# Substitutions in a minibinder against an ACT domain-containing protein

The target was an ACT domain-containing protein from Eubacteriales.

Target sequence: MFLKQLSIFIENRVGALTDATGILADKGIDIRAFSIADTNDFGIMRIIVDDCDLAADVLKANGYVVNITTVISVETDNKPGSFHNVLNLLSEAGVFVEYGYAFVSPNAGKAQFILKVSDDKAAEKALAQV

Starting binder sequence: GPDEYEITHRIRSRNLDDEALDRLGPFYAAFMLENGTVDVDGEEVDADEYDATVDVEQDDGVLTIILRLRKR

Backbone model:
């Protein structure tokens, strides 16, 4: 399933994430999943939110540089080897996984993963076999 | 289409040393180009058709970052 991810260019300092998430909280925007990729001075906060377009507009209005990226949401059994099987299907289809992160599935015994891949359509086709 | 595009962002930040400024440009470029396209004033530009450069300037807590796309 394709989702919109919001990517936020964030300074690596105390309070930076607090400031950005506070803006979203004040607008009632729920963060469903997140991941942080960083360097020494700046990083990228990647989030899945209820209303990605509104969140982007609000953050831009507050001086943030943001992008909206298409990502894949994959649900698996929360068991050893389940995520490995997803990665194997993508690899066999020639799909490179650029990054990924997890969040708690609302379904008991399941795990949910967010993946950014090199070829969205090839990945969707490969994972339809699951 | 145009041979060149230019995008400027101004970001509040603590003052960075020269090494941090040198690292910032490539990282900002990777962030801006991660989707294969860049939005320039409402126009989506296919980044694969362009070479990208970044200039970073800093003045008193404000970073000015200029992404330039020049047609290959």
């Amino acid at each position: 399933m394709f989702l919109k991810q919001l990517s936020i260019f964030i300074e690596n300092r105390v309070g930076a994430l607090t400031d950005a998430t506070g803006i979203l909280a004040d607008k009632g925007i729920d963060i469903r999943a997140f991941s942080i990729a960083d360097t020494n001075d700046f990083g990228i906060m990647r989030i899945i939110v209820d209303d990605c377009d509104l969140a982007a507009d609000v953050l831009k209005a507050n001086g943030y540089v943001v992008n909206i990226t298409t990502v894949i949401s994959v649900e698996t059994d929360n068991k050893p080897g389940s995520f490995h099987n997803v990665l194997n299907l993508l690899s066999e289809a020639g799909v490179f996984v650029e990054y990924g992160y997890a969040f708690v599935s609302p379904n008991a015994g399941k795990a949910q993963f967010i993946l950014k891949v090199s070829d969205d359509k090839a990945a969707e086709k490969a994972l339809a076999q699951v | 289409g145009p041979d060149e595009y230019e995008i400027t962002h101004r970001i509040r930040s603590r003052n960075l040393d020269d090494e941090a400024l040198d690292r910032l440009g490539p990282f900002y470029a990777a962030f801006m180009l991660e989707n294969g396209t860049v939005d320039v004033d409402g126009e989506e530009v296919d980044a694969d058709e362009y070479d990208a450069t970044v200039d970073v300037e800093q003045d008193d807590g404000v970073l000015t970052i200029i992404l330039r796309l020049r047609k290959r």

All structures and outcomes here were computed predictions, and none was checked by experiment.

## 1. Positions 11, 20 and 23

The first mutant gave the binder methionine in place of Ile11, phenylalanine in place of Ala20 and valine in place of Arg23. It was predicted to be severely damaging, so the starting design remained the baseline. Ile11 had nestled against the target's Phe9, Phe42 and Val65, while Arg23 had formed a salt bridge with target Asp41. The mutant could not be placed reliably on the target, perhaps because both hydrophobic fit and charge pairing were disturbed.

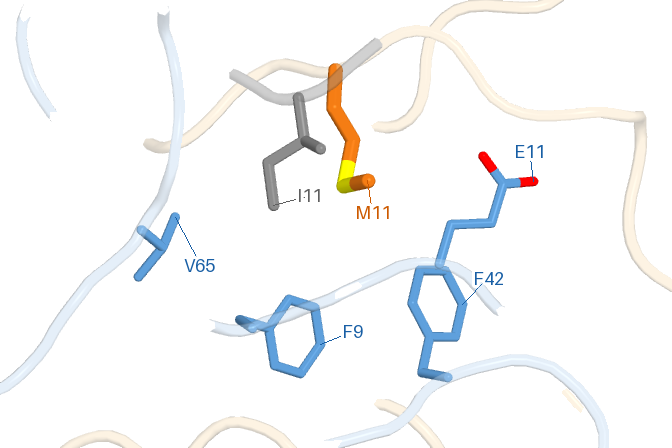
Methionine (orange) in place of the binder's Ile11 (gray), with target Phe9, Glu11, Phe42 and Val65 in blue. These views use one predicted model apiece and draw its polar contacts as dashes; the text goes by what most predictions agree on, which may be fewer bonds.

## 2. Positions 6, 27 and 34

Arginine in place of Glu6, leucine in place of Phe27 and aspartate in place of Glu34 were predicted to be tolerated, leaving the baseline unchanged. Position 6 made no lasting contact either way. Leucine preserved most of the ring's packing, against target Phe9, Thr39, Phe42 and Ile44. Asp34 kept a hydrogen bond to target Thr69 and added one to Tyr99, but approached the like-charged Glu98. Gains and losses may have cancelled.

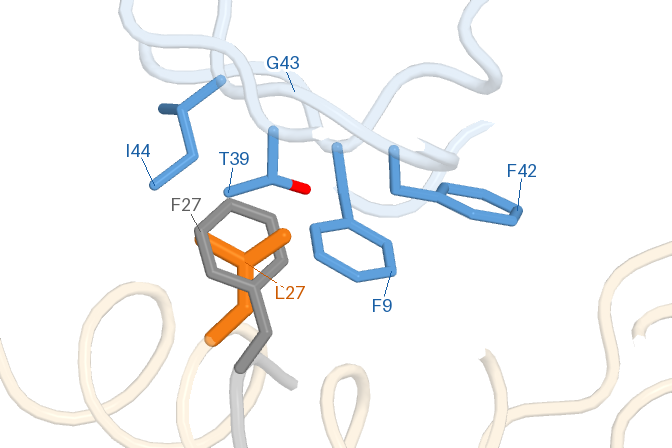
Leucine in place of Phe27, with target Phe9, Thr39, Phe42 and Ile44.

## 3. Positions 14, 31 and 34

Histidine in place of Arg14, tryptophan in place of Phe31 and tyrosine in place of Glu34 were predicted to be highly damaging and were dropped. No dependable complex emerged. In the baseline, Arg14 had paired with target Glu11, Phe31 had covered a patch including target Phe9, Ile44 and Val65, and Glu34 had hydrogen-bonded to target Thr69. Losing a charge pair while enlarging two helix residues may have been too much.

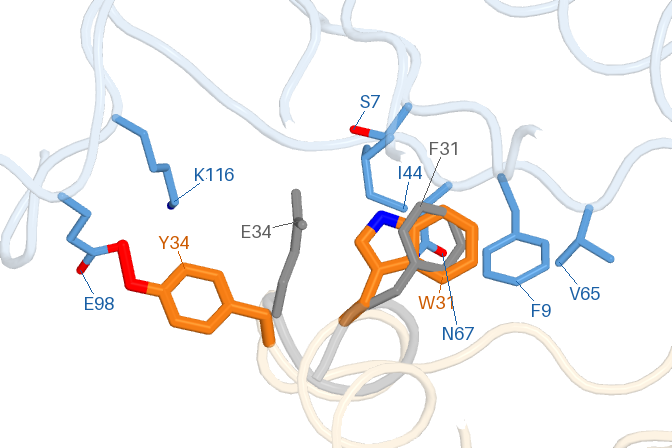
Tryptophan in place of Phe31 and tyrosine in place of Glu34, with target Phe9, Ile44, Asn67 and Glu98.

## 4. Positions 36, 38 and 65

Aspartate in place of Gly36, isoleucine in place of Val38 and phenylalanine in place of Ile65 were predicted to be advantageous, and all three entered the baseline. Positions 36 and 38 made no stable target contact in this model. On the binder's fifth strand, however, Phe65 reached target Phe9, which isoleucine had not. Packing between aromatic rings was a plausible source of the gain, although this substitution was not tested alone.

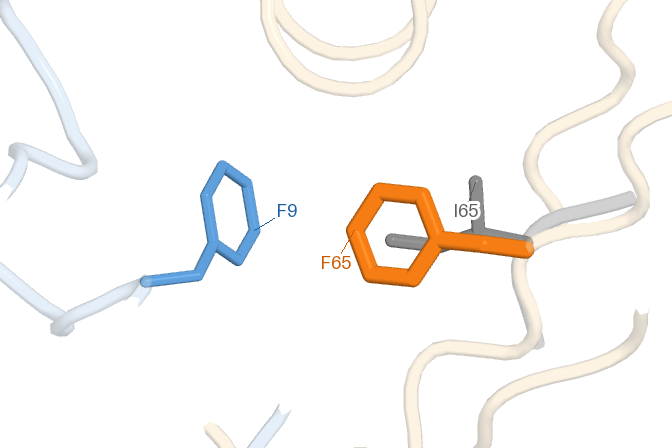
Phenylalanine in place of Ile65, with target Phe9.

## 5. Positions 9, 24 and 65

This mutant combined phenylalanine in place of His9, alanine in place of Leu24 and arginine in place of Phe65. Predicted to be severely damaging, it was discarded. The replaced residues had rested against target Val65, Phe42 and Phe9, respectively, and the mutant found no convincing binding position. Shortening Leu24 and putting a charge beside target Phe9 probably undermined the hydrophobic center of the interface.

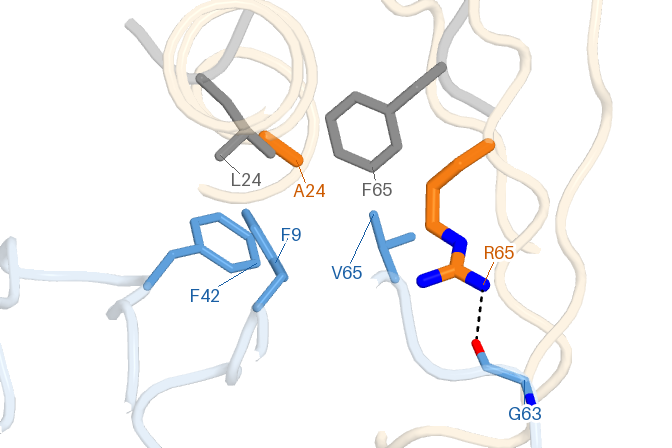
Alanine in place of Leu24 and arginine in place of Phe65, with target Phe9, Phe42 and Val65.

## 6. Positions 11, 28 and 31

Tryptophan in place of each of Ile11, Tyr28 and Phe31 was predicted to be damaging, and the baseline stood. The larger rings kept their packing partners, and Trp31 added a hydrogen bond to target Ser7. Yet the binder's Arg14 lost hydrogen bonds to target Glu11 and Asn12, and Arg23 stopped touching target Asn40. Extra bulk at the center may have loosened the edge.

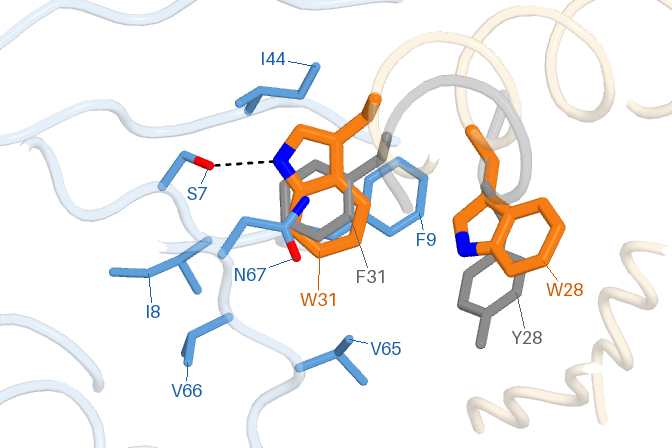
Tryptophan in place of both Phe31 and Tyr28, with target Ser7, Phe9, Ile44 and Val65.

## 7. Positions 16, 23 and 39

Next came glutamine in place of Leu16, leucine in place of Arg23 and tyrosine in place of Asp39. The set was predicted to be strongly damaging and was not kept. Gln16 still lay against target Asp41, but neither Leu23 nor Tyr39 held a contact. That aspartate lost its salt bridges to the binder's Arg23 and Arg14, suggesting that this acidic loop favored positive partners.

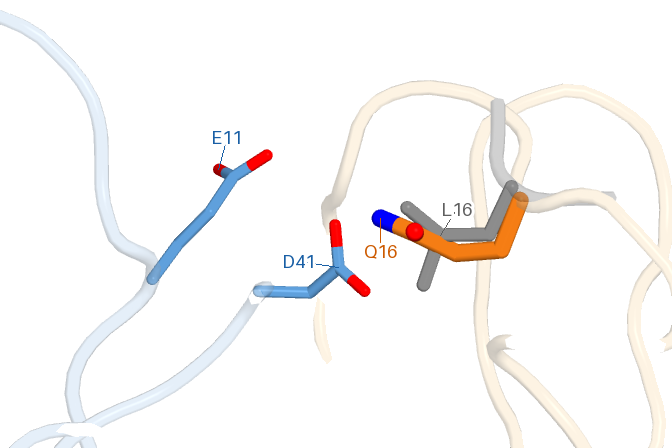
Glutamine in place of Leu16, with target Glu11 and Asp41.

## 8. Positions 16, 24 and 34

With asparagine in place of Leu16, alanine in place of Leu24 and arginine in place of Glu34, the predicted effect was severely damaging, so the baseline stayed. Leu16 had touched target Asp41, Leu24 had met target Phe42, and Glu34 had hydrogen-bonded to target Tyr99. Without a trustworthy model of the mutant complex, lost packing and repulsion from the nearby target Arg46 were only possible explanations.

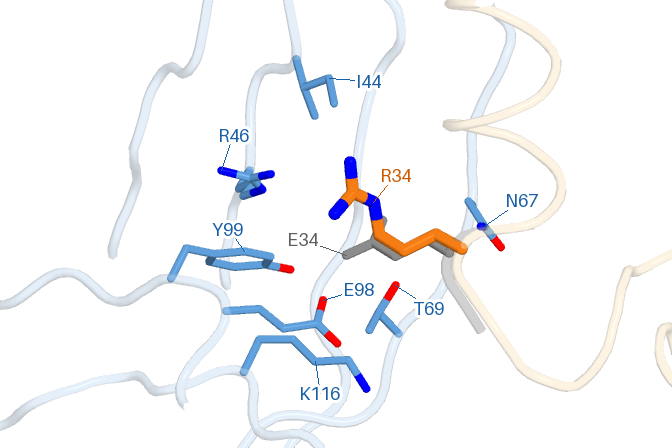
Arginine in place of Glu34, with target Arg46, Glu98, Tyr99 and Lys116.

## 9. Positions 11, 24 and 65

Asparagine in place of Ile11, tryptophan in place of Leu24 and glutamine in place of Phe65 were predicted to be highly damaging and were set aside. The binder's placement became uncertain. All three original side chains had packed against target Phe9, Phe42 or both. Polar amides probably made poor partners for those rings, and tryptophan may have overfilled the leucine's space.

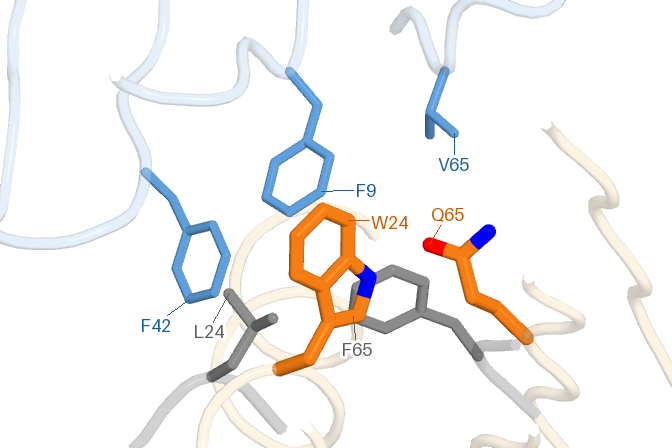
Tryptophan in place of Leu24 and glutamine in place of Phe65, with target Phe9, Phe42 and Val65.

## 10. Positions 34, 39 and 63

The binder received isoleucine in place of Glu34, asparagine in place of Asp39 and isoleucine in place of Leu63. Together they were predicted to be damaging, and none was retained. Ile63 still met target Phe42, and position 39 had hardly any contact to lose. Ile34 touched target Asn67 but gave up the hydrogen bond to Tyr99, while the binder's Asn35 lost one to target Thr69. A hydrocarbon side chain seemed ill suited to this polar patch.

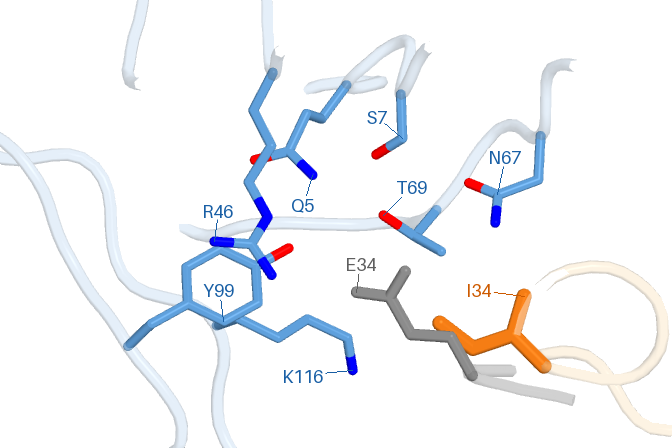
Isoleucine in place of Glu34, with target Arg46, Asn67, Thr69 and Tyr99.

## 11. Positions 10, 11 and 31

Histidine in place of Arg10, valine in place of Ile11 and tryptophan in place of Phe31 were predicted to be tolerated, without displacing the baseline. Position 10 only grazed the target. Valine kept target Phe42 but fell short of Phe9 and Val65. Possibly in compensation, Trp31 hydrogen-bonded to target Ser7, and Glu34 gained a salt bridge with target Arg46. Trp31 alone was therefore unlikely to explain mutants 3 and 6.

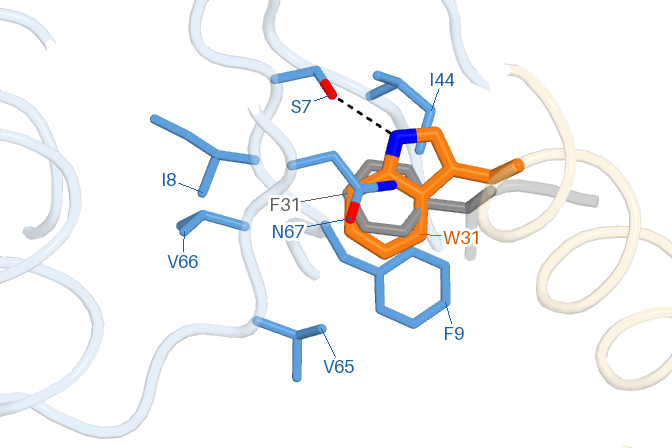
Tryptophan in place of Phe31, with target Ser7, Phe9, Ile44 and Asn67.

## 12. Positions 27, 35 and 44

This mutant carried leucine in place of Phe27, alanine in place of Asn35 and alanine in place of Glu44. Predicted to be advantageous, it became the baseline. Leu27 retained target Phe9, Thr39 and Phe42, Ala35 traded hydrogen bonds for packing against target Asn67, and position 44 stayed out of contact.

Elsewhere, Tyr28 reached target Val65, and Glu34 gained a salt bridge with target Arg46 and a backbone hydrogen bond to Thr69. The smaller side chains may together have let the helix settle more favorably.

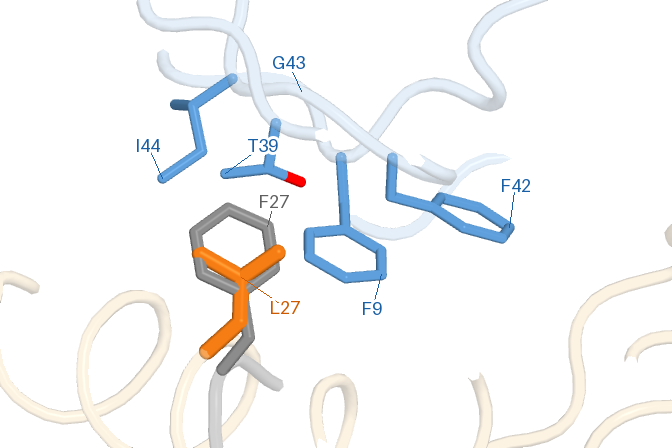
Leucine in place of Phe27, with target Phe9, Thr39, Phe42 and Ile44.

## 13. Positions 12, 23 and 27

Tyrosine in place of Arg12, lysine in place of Arg23 and arginine in place of Leu27 were predicted to be damaging and went no further. Position 12 merely brushed target Glu11 in both designs. Despite its positive charge, Lys23 did not reproduce the salt bridge with target Asp41. Arg27 kept target Thr39 but lost Phe9 and Phe42, consistent with those rings preferring a nonpolar neighbor.

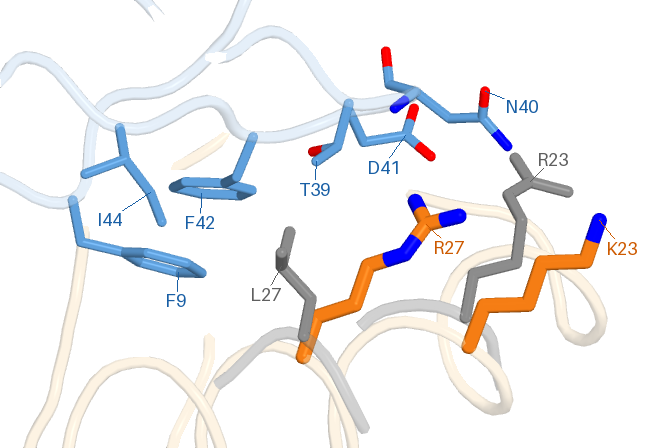
Arginine in place of Leu27 and lysine in place of Arg23, with target Phe9, Thr39, Asp41 and Phe42.

## 14. Positions 11, 34 and 68

With valine in place of Ile11, aspartate in place of Glu34 and asparagine in place of Arg68, the predicted effect was neutral, and the baseline was kept. Valine again touched only target Phe42, and position 68 made no lasting contact. Asp34 lost the links to target Arg46 and Gln5 but hydrogen-bonded to Thr69 and Tyr99, which may have sufficed.

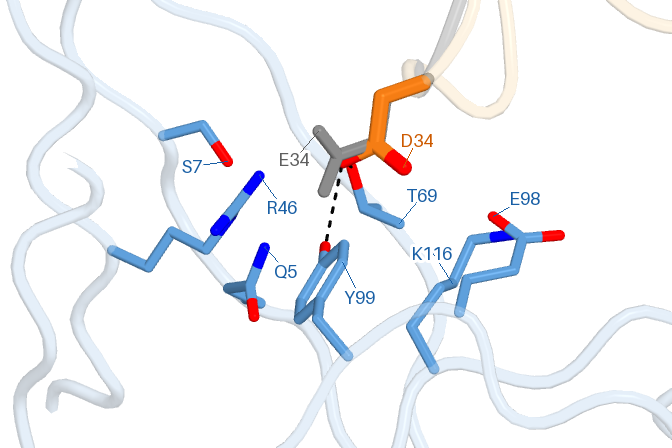
Aspartate in place of Glu34, with target Gln5, Arg46, Thr69 and Tyr99.

## 15. Positions 13, 35 and 63

Valine in place of Ser13, glycine in place of Ala35 and tyrosine in place of Leu63 were predicted to be strongly damaging and were rejected. Valine lacked the hydroxyl that had bonded to target Glu11, and the neighboring Arg14 lost its salt bridge to that residue. Gly35 only skimmed the target, and neither Tyr63 nor Leu27 packed against target Phe42. New contacts to target Thr69 and Lys60 apparently could not make up the difference.

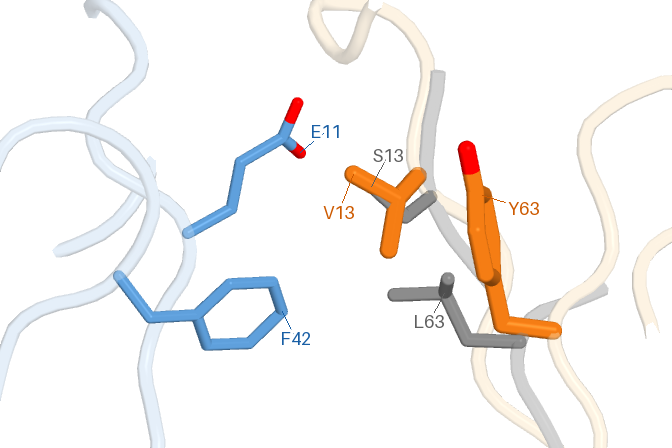
Valine in place of Ser13 and tyrosine in place of Leu63, with target Glu11 and Phe42.

## 16. Positions 11, 23 and 36

Combining phenylalanine in place of Ile11, tyrosine in place of Arg23 and asparagine in place of Asp36 was predicted to be damaging, so the baseline held. Phe11 kept isoleucine's partners, and Asn36 preserved the hydrogen bonds that Asp36 by then made with target Ile68 and Thr70. Tyr23, however, lost touch with target Asn40 and Asp41, making the missing salt bridge a likely contributor.

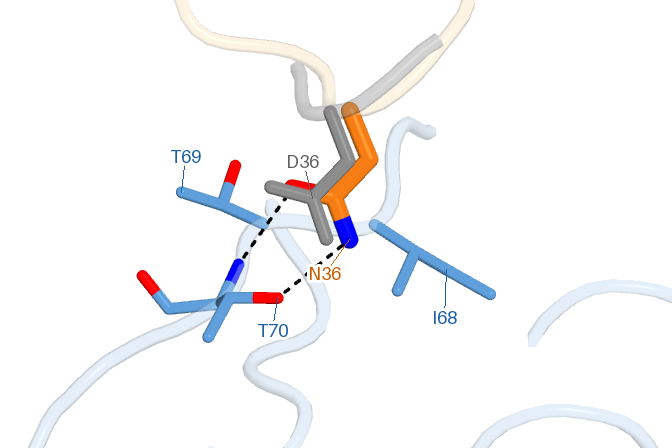
Asparagine in place of Asp36, with target Ile68, Thr69 and Thr70.

## The final design

Mutant 12 was the best design, with a predicted interface far better than the starting one. Its accumulated substitutions were Leu27, Ala35, Asp36, Ile38, Ala44 and Phe65.

Final binder sequence: GPDEYEITHRIRSRNLDDEALDRLGPLYAAFMLEADTIDVDGEAVDADEYDATVDVEQDDGVLTFILRLRKR

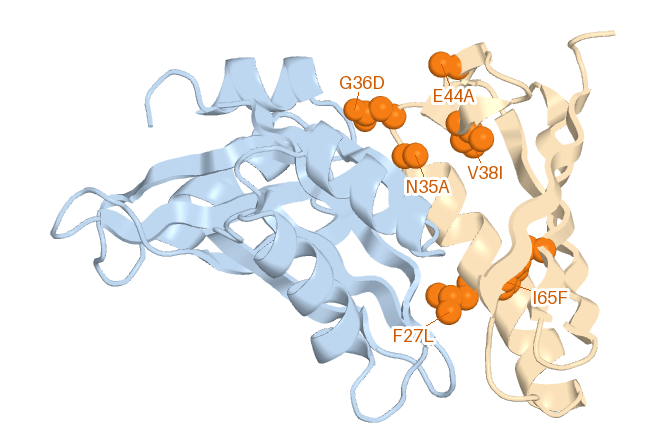
The final complex, with the target pale blue, the binder pale orange and the side chains that differ from the start as orange spheres.

## What the target wanted from a binder

The predictions favored a hydrophobic cover over target Phe9, Phe42 and Val65, supplied by the binder's Ile11, Leu24, Leu27, Tyr28, Phe31, Leu63 and Phe65. There was room for valine at 11, phenylalanine at 27 or tryptophan at 31.

Around that center, they favored matched polar groups: Ser13 and Arg14 facing target Glu11, Arg23 facing target Asp41, and an acidic residue at 34 near target Arg46 and Tyr99. The binder's Ala35 and Asp36 lay along the target strand from Asn67 to Thr70, adding compact packing and hydrogen bonds.

Because substitutions came in groups, individual effects remained inferences. Still, every mutant that replaced the binder's Arg23, Leu24 or Leu63 fared worse. The predictions also argued against putting charges or amides into the hydrophobic center, crowding it with several tryptophans, or removing the acid at position 34.